Client: The target is a BACON domain-containing protein from Flavobacterium, possibly just one domain of it.

Target sequence: MSKIRVYFTFLLIGFSIISCDRNEDGKADDDIKLSKKDIIMESSQSSYTVETRSTDYWLNEIFLDGKATDLSTINNLGKNWIVVHPEYQVERKEDGKKIVITMNKNNSNADRILMITLQHGNYFDGIRVTQKK

Starting minibinder: SEFERIIEELRRAFERGDFQEARRILEEHKGELSIEKLEELAERLIEFLGPKAAFFFLASFLYEVAKEPGDEERAREIFFALLESYAEAQ

Here is the predicted structure of the unmutated complex.
Amino acid sequence: MSKIRVYFTFLLIGFSIISCDRNEDGKADDDIKLSKKDIIMESSQSSYTVETRSTDYWLNEIFLDGKATDLSTINNLGKNWIVVHPEYQVERKEDGKKIVITMNKNNSNADRILMITLQHGNYFDGIRVTQKK
Amino acid sequence: SEFERIIEELRRAFERGDFQEARRILEEHKGELSIEKLEELAERLIEFLGPKAAFFFLASFLYEVAKEPGDEERAREIFFALLESYAEAQ
Repeated sequence: MSKIRVYFTFLLIGFSIISCDRNEDGKADDDIKLSKKDIIMESSQSSYTVETRSTDYWLNEIFLDGKATDLSTINNLGKNWIVVHPEYQVERKEDGKKIVITMNKNNSNADRILMITLQHGNYFDGIRVTQKK
Repeated sequence: SEFERIIEELRRAFERGDFQEARRILEEHKGELSIEKLEELAERLIEFLGPKAAFFFLASFLYEVAKEPGDEERAREIFFALLESYAEAQ
């Protein structure tokens, strides 16, 4: 068992102690205001659209099952771009108001996790897509 | 130790709110870090930044330091442990 799993277990036990770490979406310091952060998609090919009330943010990273996608071919600071990957597509459109996530069919024997991280200054947030096996 | 110096440099950058400087520091030293050291760094960053910042700072480096047989599976395990720690803190 890794040290990180032991540490993770201690964090679970301590949840009730640190209520101020419950920074909920929609607080005054939420610089992005994602309409949804956790998306469950079926195994088949499909799309989901996330809206943002702020457009003053940029794409940081996209991870598929922990592996970062090379973003060097797009302007990730822009408000309109598309990332095309063999297994997914992520597009930012409508002058930064929408993020459209398309997952291709999951042909594996495991759930897949797409994690899209966004940034404004030192504020970070992310969209987690769990695609069922 | 050299590892403790790296941690102290990172801590000072984060205290200044300078995430780009923190990334530059880690980029400069990542060739000296094993996957085991990056796991230890994750534990330290959770302690002084919280699990959200630890995830967003470290996630992209995990596969970059995965050089030995078995390191990619280890990197994957650490990635999901960090992601779960972040999710539990929400």

Where is the site?

Consultant: The binder's fourth and fifth helices lie across target strands bearing F63, M115 and F124. All structures and binding outcomes here are computed, not measured. The best design so far is the reference, and mutations are always in the binder.

Client: S85, in helix 5, has no lasting target contact. Would S to R at position 85 be expected to raise or lower binding?

Consultant: Neither, most likely. The binder shifts, but arginine finds no partner either.

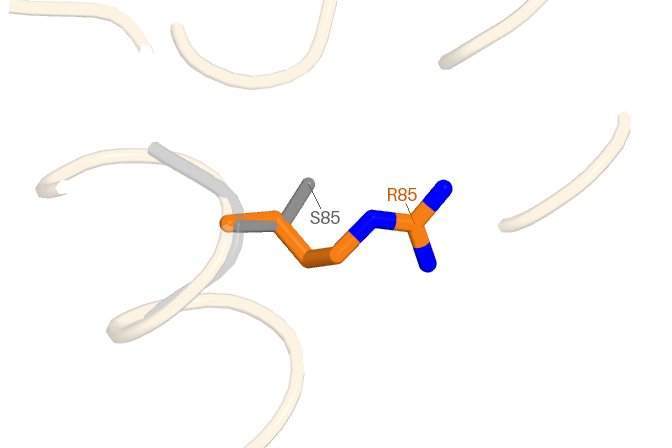
S to R at position 85, with no target residue near enough to draw; close-ups show old side chains gray, new ones orange and target residues blue. Each close-up shows one of several predicted models, with close polar atoms joined by dashes; the discussion ignores those that don't recur across predictions.

Client: E72, in helix 5, forms a salt bridge with target K67. Is predicted binding lower or higher after E to K at position 72?

Consultant: Much lower, by prediction. The bridge disappears and the binder moves, with F19 leaving target F124. Like charges probably disfavor the original placement.

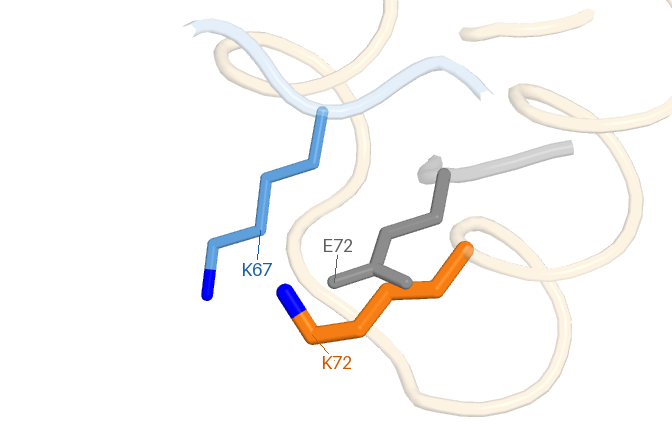
E to K at position 72, with target K67.

Client: E39, in helix 3, makes no steady contact. Good or bad for binding: E to D at position 39?

Consultant: Predicted to be bad. Aspartate makes none either, yet the binder shifts, losing contacts with target N122, F124 and D125. Local contacts don't explain why.

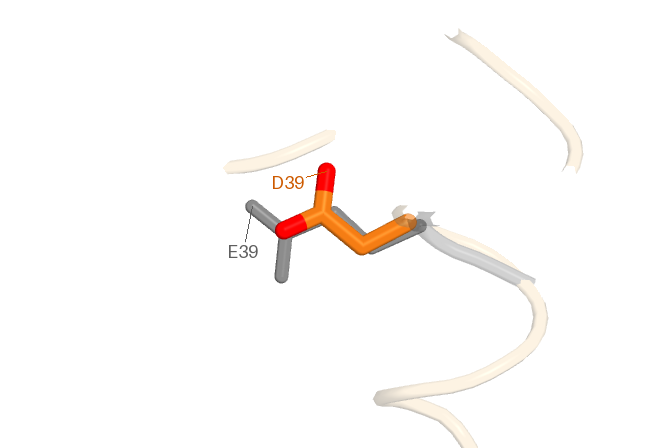
E to D at position 39, with no target residue near enough to draw.

Client: S60, in helix 4, rests against target E61 and F63. Does S to K at position 60 make the modelled association less stable?

Consultant: No, it is predicted to become more stable, and this design becomes the reference. Lysine keeps both neighbors. Its positive charge plausibly complements E61, though no salt bridge appears.

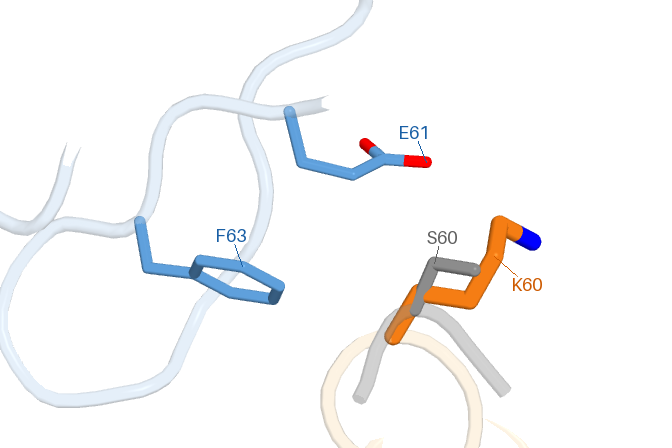
S to K at position 60, with target E61 and F63.

Client: Take L to V at position 49, A to L at 53, F to L at 57 and F to Y at 79. Only F79 touches the target, at F63 and G66. Would these be expected to raise or lower binding?

Consultant: They are predicted to raise it, so all four carry forward. L53 reaches target F124 and Y79 adds target D65, while V49 and L57 make no contact. Fuller packing may help, but no single mutation can be credited.

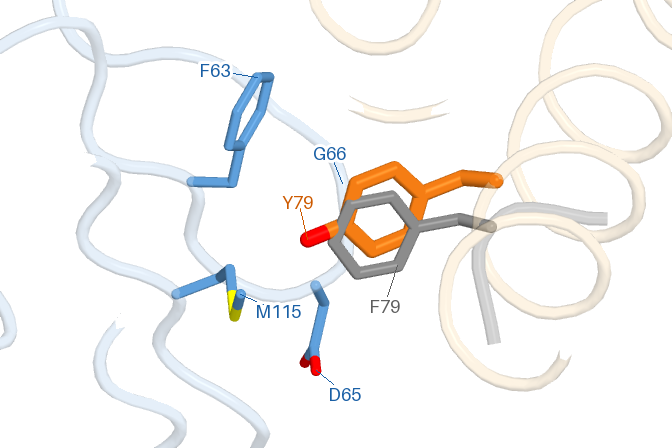
F to Y at position 79, with target F63, D65, G66 and M115.

Client: R76, in helix 5, grazes target D65. Is computed binding lower or higher after R to Q at position 76?

Consultant: Essentially the same in the model, so the reference stays. Glutamine hydrogen-bonds to the backbone of D65, perhaps merely replacing a weak charge attraction.

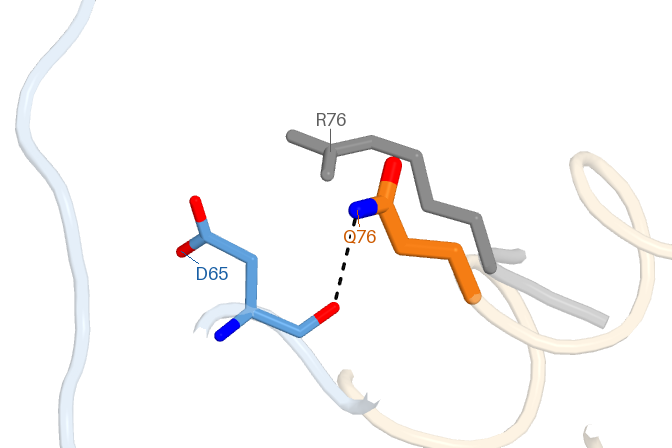
R to Q at position 76, with target D65.

Client: R23, in helix 2, hydrogen-bonds to target N60 and forms a salt bridge with target E61. Good or bad: R to N at position 23?

Consultant: Neither, by prediction. Asparagine loses both links, suggesting they contribute little overall, perhaps because water competes for them.

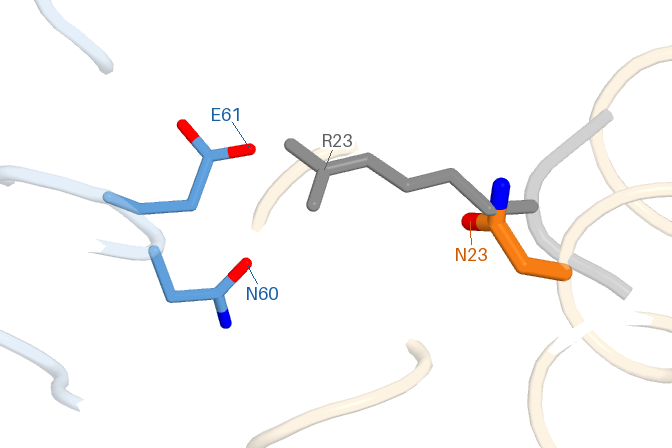
R to N at position 23, with target N60 and E61.

Client: Consider E to R at position 43, A to H at 59, K to R at 60 and E to R at 88. E43 meets target K3 and I4, A59 and K60 lie against target F63, K60 also meets target E61, and E88 brushes target F8. Is the predicted association less stable?

Consultant: Yes, far less, in the model. R43 and R88 lose contact, although R60 bonds to target N60 and E61. Histidine may crowd the F63 patch, or the charge reversals may hurt; their effects can't be separated.

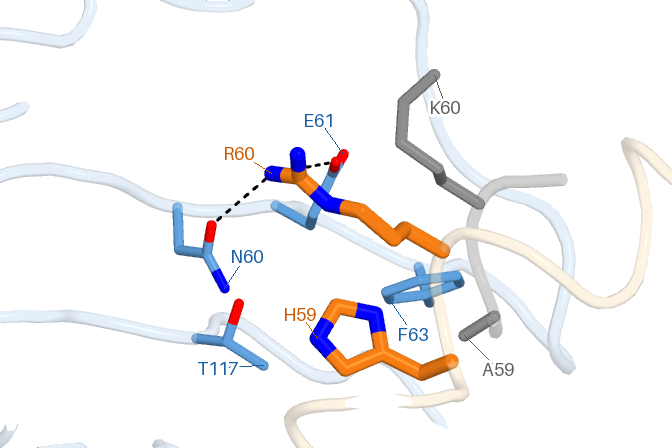
A to H at position 59 and K to R at 60, with target N60, E61, F63 and T117.

Client: Next are I to M at position 46, K to Q at 52, Y to Q at 86 and A to W at 87. Currently these respectively graze target Y7, hydrogen-bond to target F124's backbone, lean on target M115 and skim target R128. Would binding be expected to rise or fall?

Consultant: It would likely be unchanged. M46 meets target Y7 and F8, and W87 spreads over target K37, D38, M115 and R128. But Q52 loses its bond and Q86 hardly reaches M115, so gains may cancel losses.

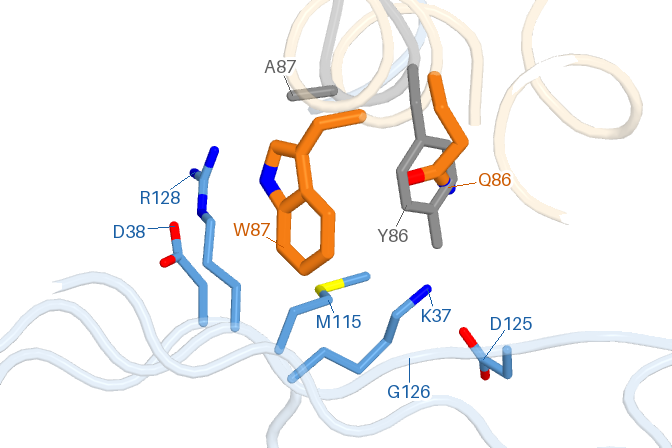
A to W at position 87 and Y to Q at 86, with target residues including K37, M115 and R128.

Client: E88, in helix 5, only brushes target F8. Is predicted binding lower or higher after E to M at position 88?

Consultant: Essentially the same, as computed. Methionine settles against target F15 and I18, but this hydrophobic contact seems peripheral.

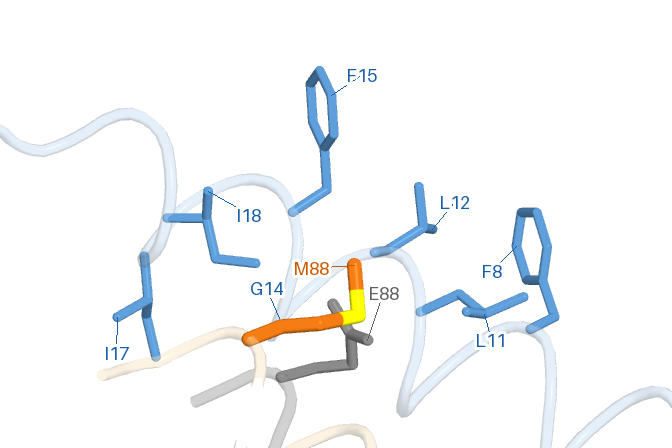
E to M at position 88, with target residues including F8, F15 and I18.

Client: F55 and Y86 contact target M115, L83 contacts both M115 and target R128, and S85 skims target L11. Good or bad: F to I at position 55, L to V at 83, S to A at 85 and Y to H at 86?

Consultant: Very bad, by prediction. V83 and H86 hydrogen-bond to R128, but none of the new residues reaches M115. Uncovering that hydrophobic side chain is a plausible cause, with no one mutation singled out.

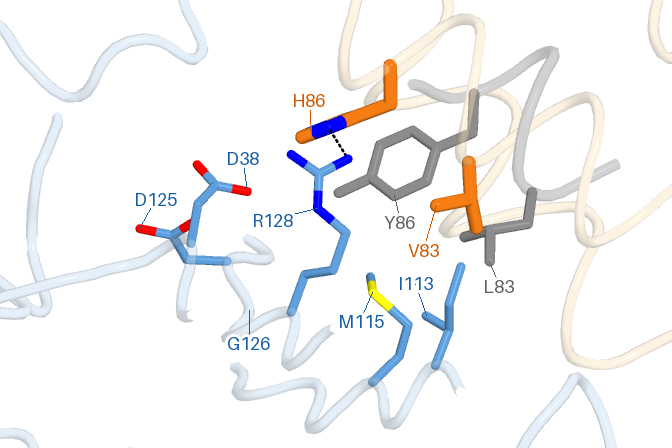
L to V at position 83 and Y to H at 86, with target residues including I113, M115 and R128.

Client: Y79, in helix 5, covers target F63, D65 and G66. Does Y to V at position 79 make the modelled association less stable?

Consultant: Yes, it is predicted to be far less stable. Valine retains only G66, and is probably too short to span this patch as an aromatic ring does.

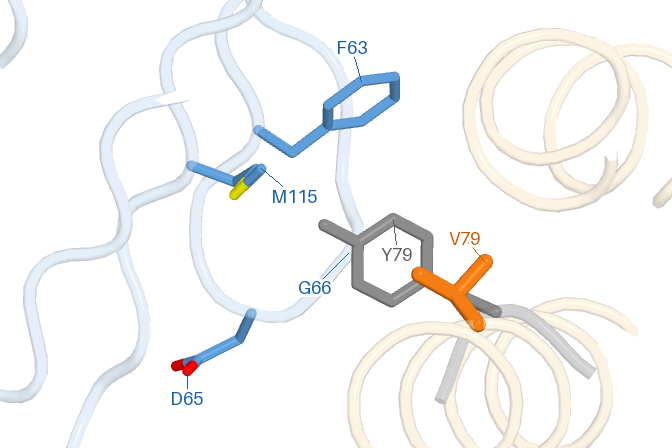
Y to V at position 79, with target F63, D65, G66 and M115.

Client: Y63, in helix 4, lies against target G66 and K67. Would Y to F at position 63 be expected to raise or lower binding?

Consultant: Neither, most likely. Phenylalanine keeps both contacts, so the hydroxyl seems dispensable. Binder E72 also regains its bridge to K67, which the reference lacks.

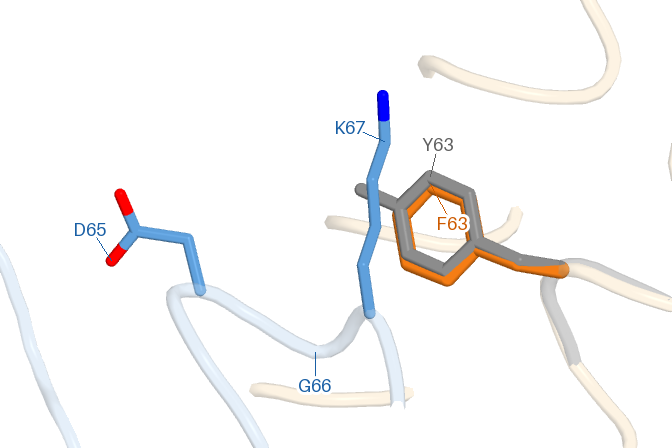
Y to F at position 63, with target D65, G66 and K67.

Client: E39 now hydrogen-bonds to target S2. Is computed binding lower or higher after E to L at position 39?

Consultant: Predicted to be essentially the same. Leucine trades that bond for contact with target Y7, while binder R74 nears the like-charged target K3. Glutamate apparently isn't essential here.

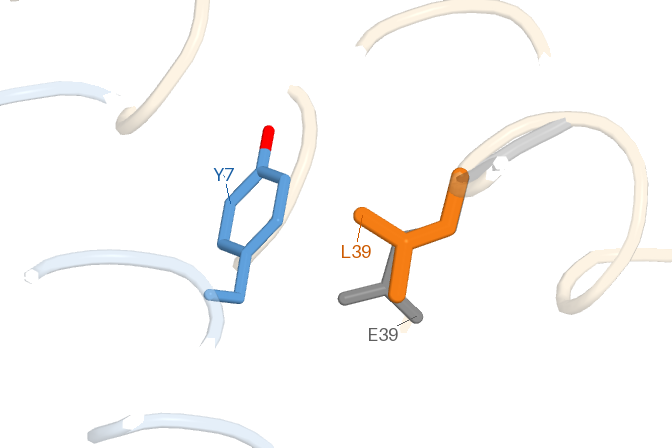
E to L at position 39, with target Y7.

Client: Back to E88, at the fringe of target F8. Good or bad: E to D at position 88?

Consultant: Neither, in the model. Aspartate just grazes target L11, again suggesting a tolerant position.

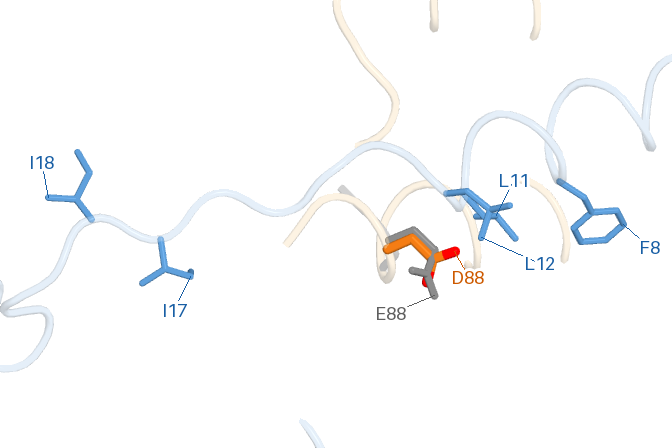
E to D at position 88, with target residues including F8 and L11.

Client: Take F to L at position 19, I to K at 46, I to N at 78 and E to A at 88. F19 sits against target F124, and the others lightly touch target Y7, I4 and F8, respectively. Is the modelled association less stable?

Consultant: Yes, much less, by prediction. All four lose contact, and binder F56 leaves target T117 and D125. Losing the ring may matter, as may replacing isoleucines with polar residues that could unsettle the fold.

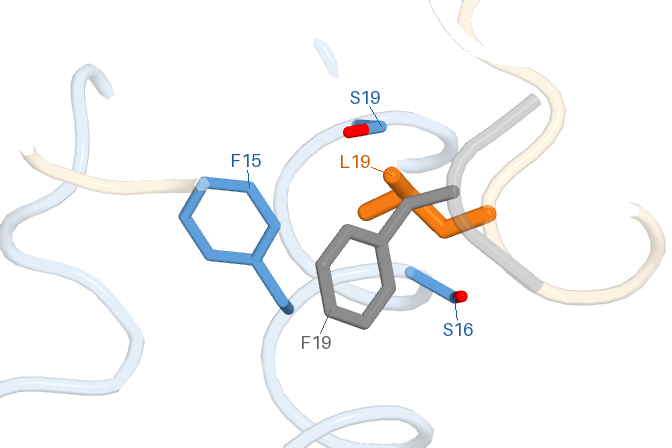
F to L at position 19, with target F15, S16 and S19.

Client: Again starting from F19, in helix 2 against target F124, would F to Y at position 19 be expected to raise or lower binding?

Consultant: It is predicted to raise it, making this the reference. Tyrosine keeps F124 and adds packing and a backbone hydrogen bond with target N122. As the binder shifts, its Q20 engages target G121 and N122. A closer fit to that loop probably explains the gain.

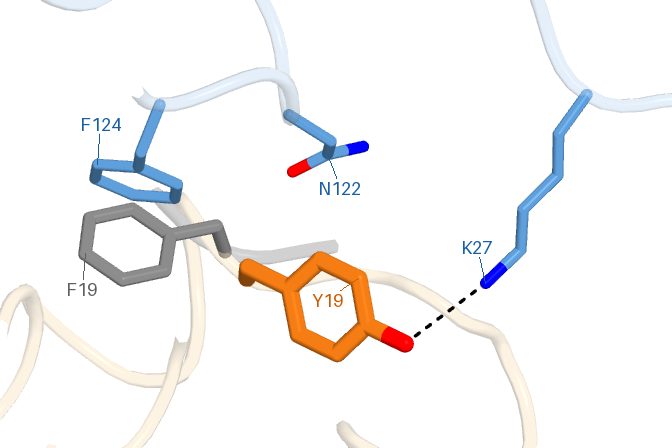
F to Y at position 19, with target K27, N122 and F124.

Client: Which design is best overall, and what does this target want?

Consultant: That last one, predicted to bind far better than the start, with a confidently modelled interface. It carries Y19, V49, L53, L57, K60 and Y79.

Final sequence: SEFERIIEELRRAFERGDYQEARRILEEHKGELSIEKLEELAERLIEFVGPKLAFFLLAKFLYEVAKEPGDEERAREIYFALLESYAEAQ

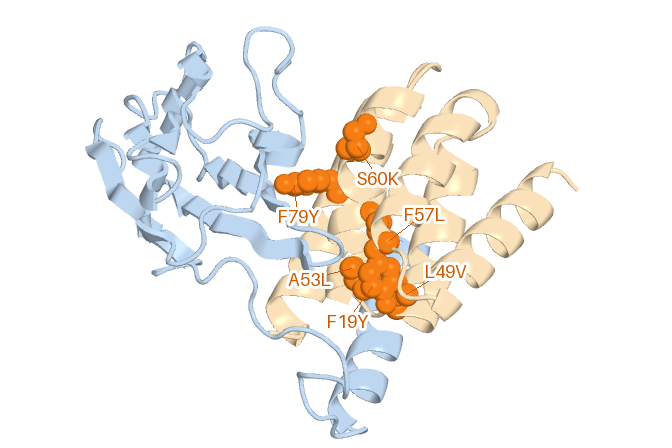
The final complex, with the target pale blue, the binder pale orange and side chains that differ from the start as orange spheres.

Consultant: The predictions favor broad hydrophobic coverage of the target's strands. That means an aromatic ring at binder position 79 over target F63, and tyrosine at 19 joining L53 and F56 around target F124. They also favor lysine at 60 beside target E61 and, less certainly, bulky residues at 55 and 83 over target M115. The target's helix adds contacts around F8, though extra packing there brings no clear gain, and binder positions 23, 76, 85 and 88 look tolerant.

They argue against a small side chain at 79, lysine at 72 facing target K67, aspartate at 39, and trading coverage of M115 for hydrogen bonds.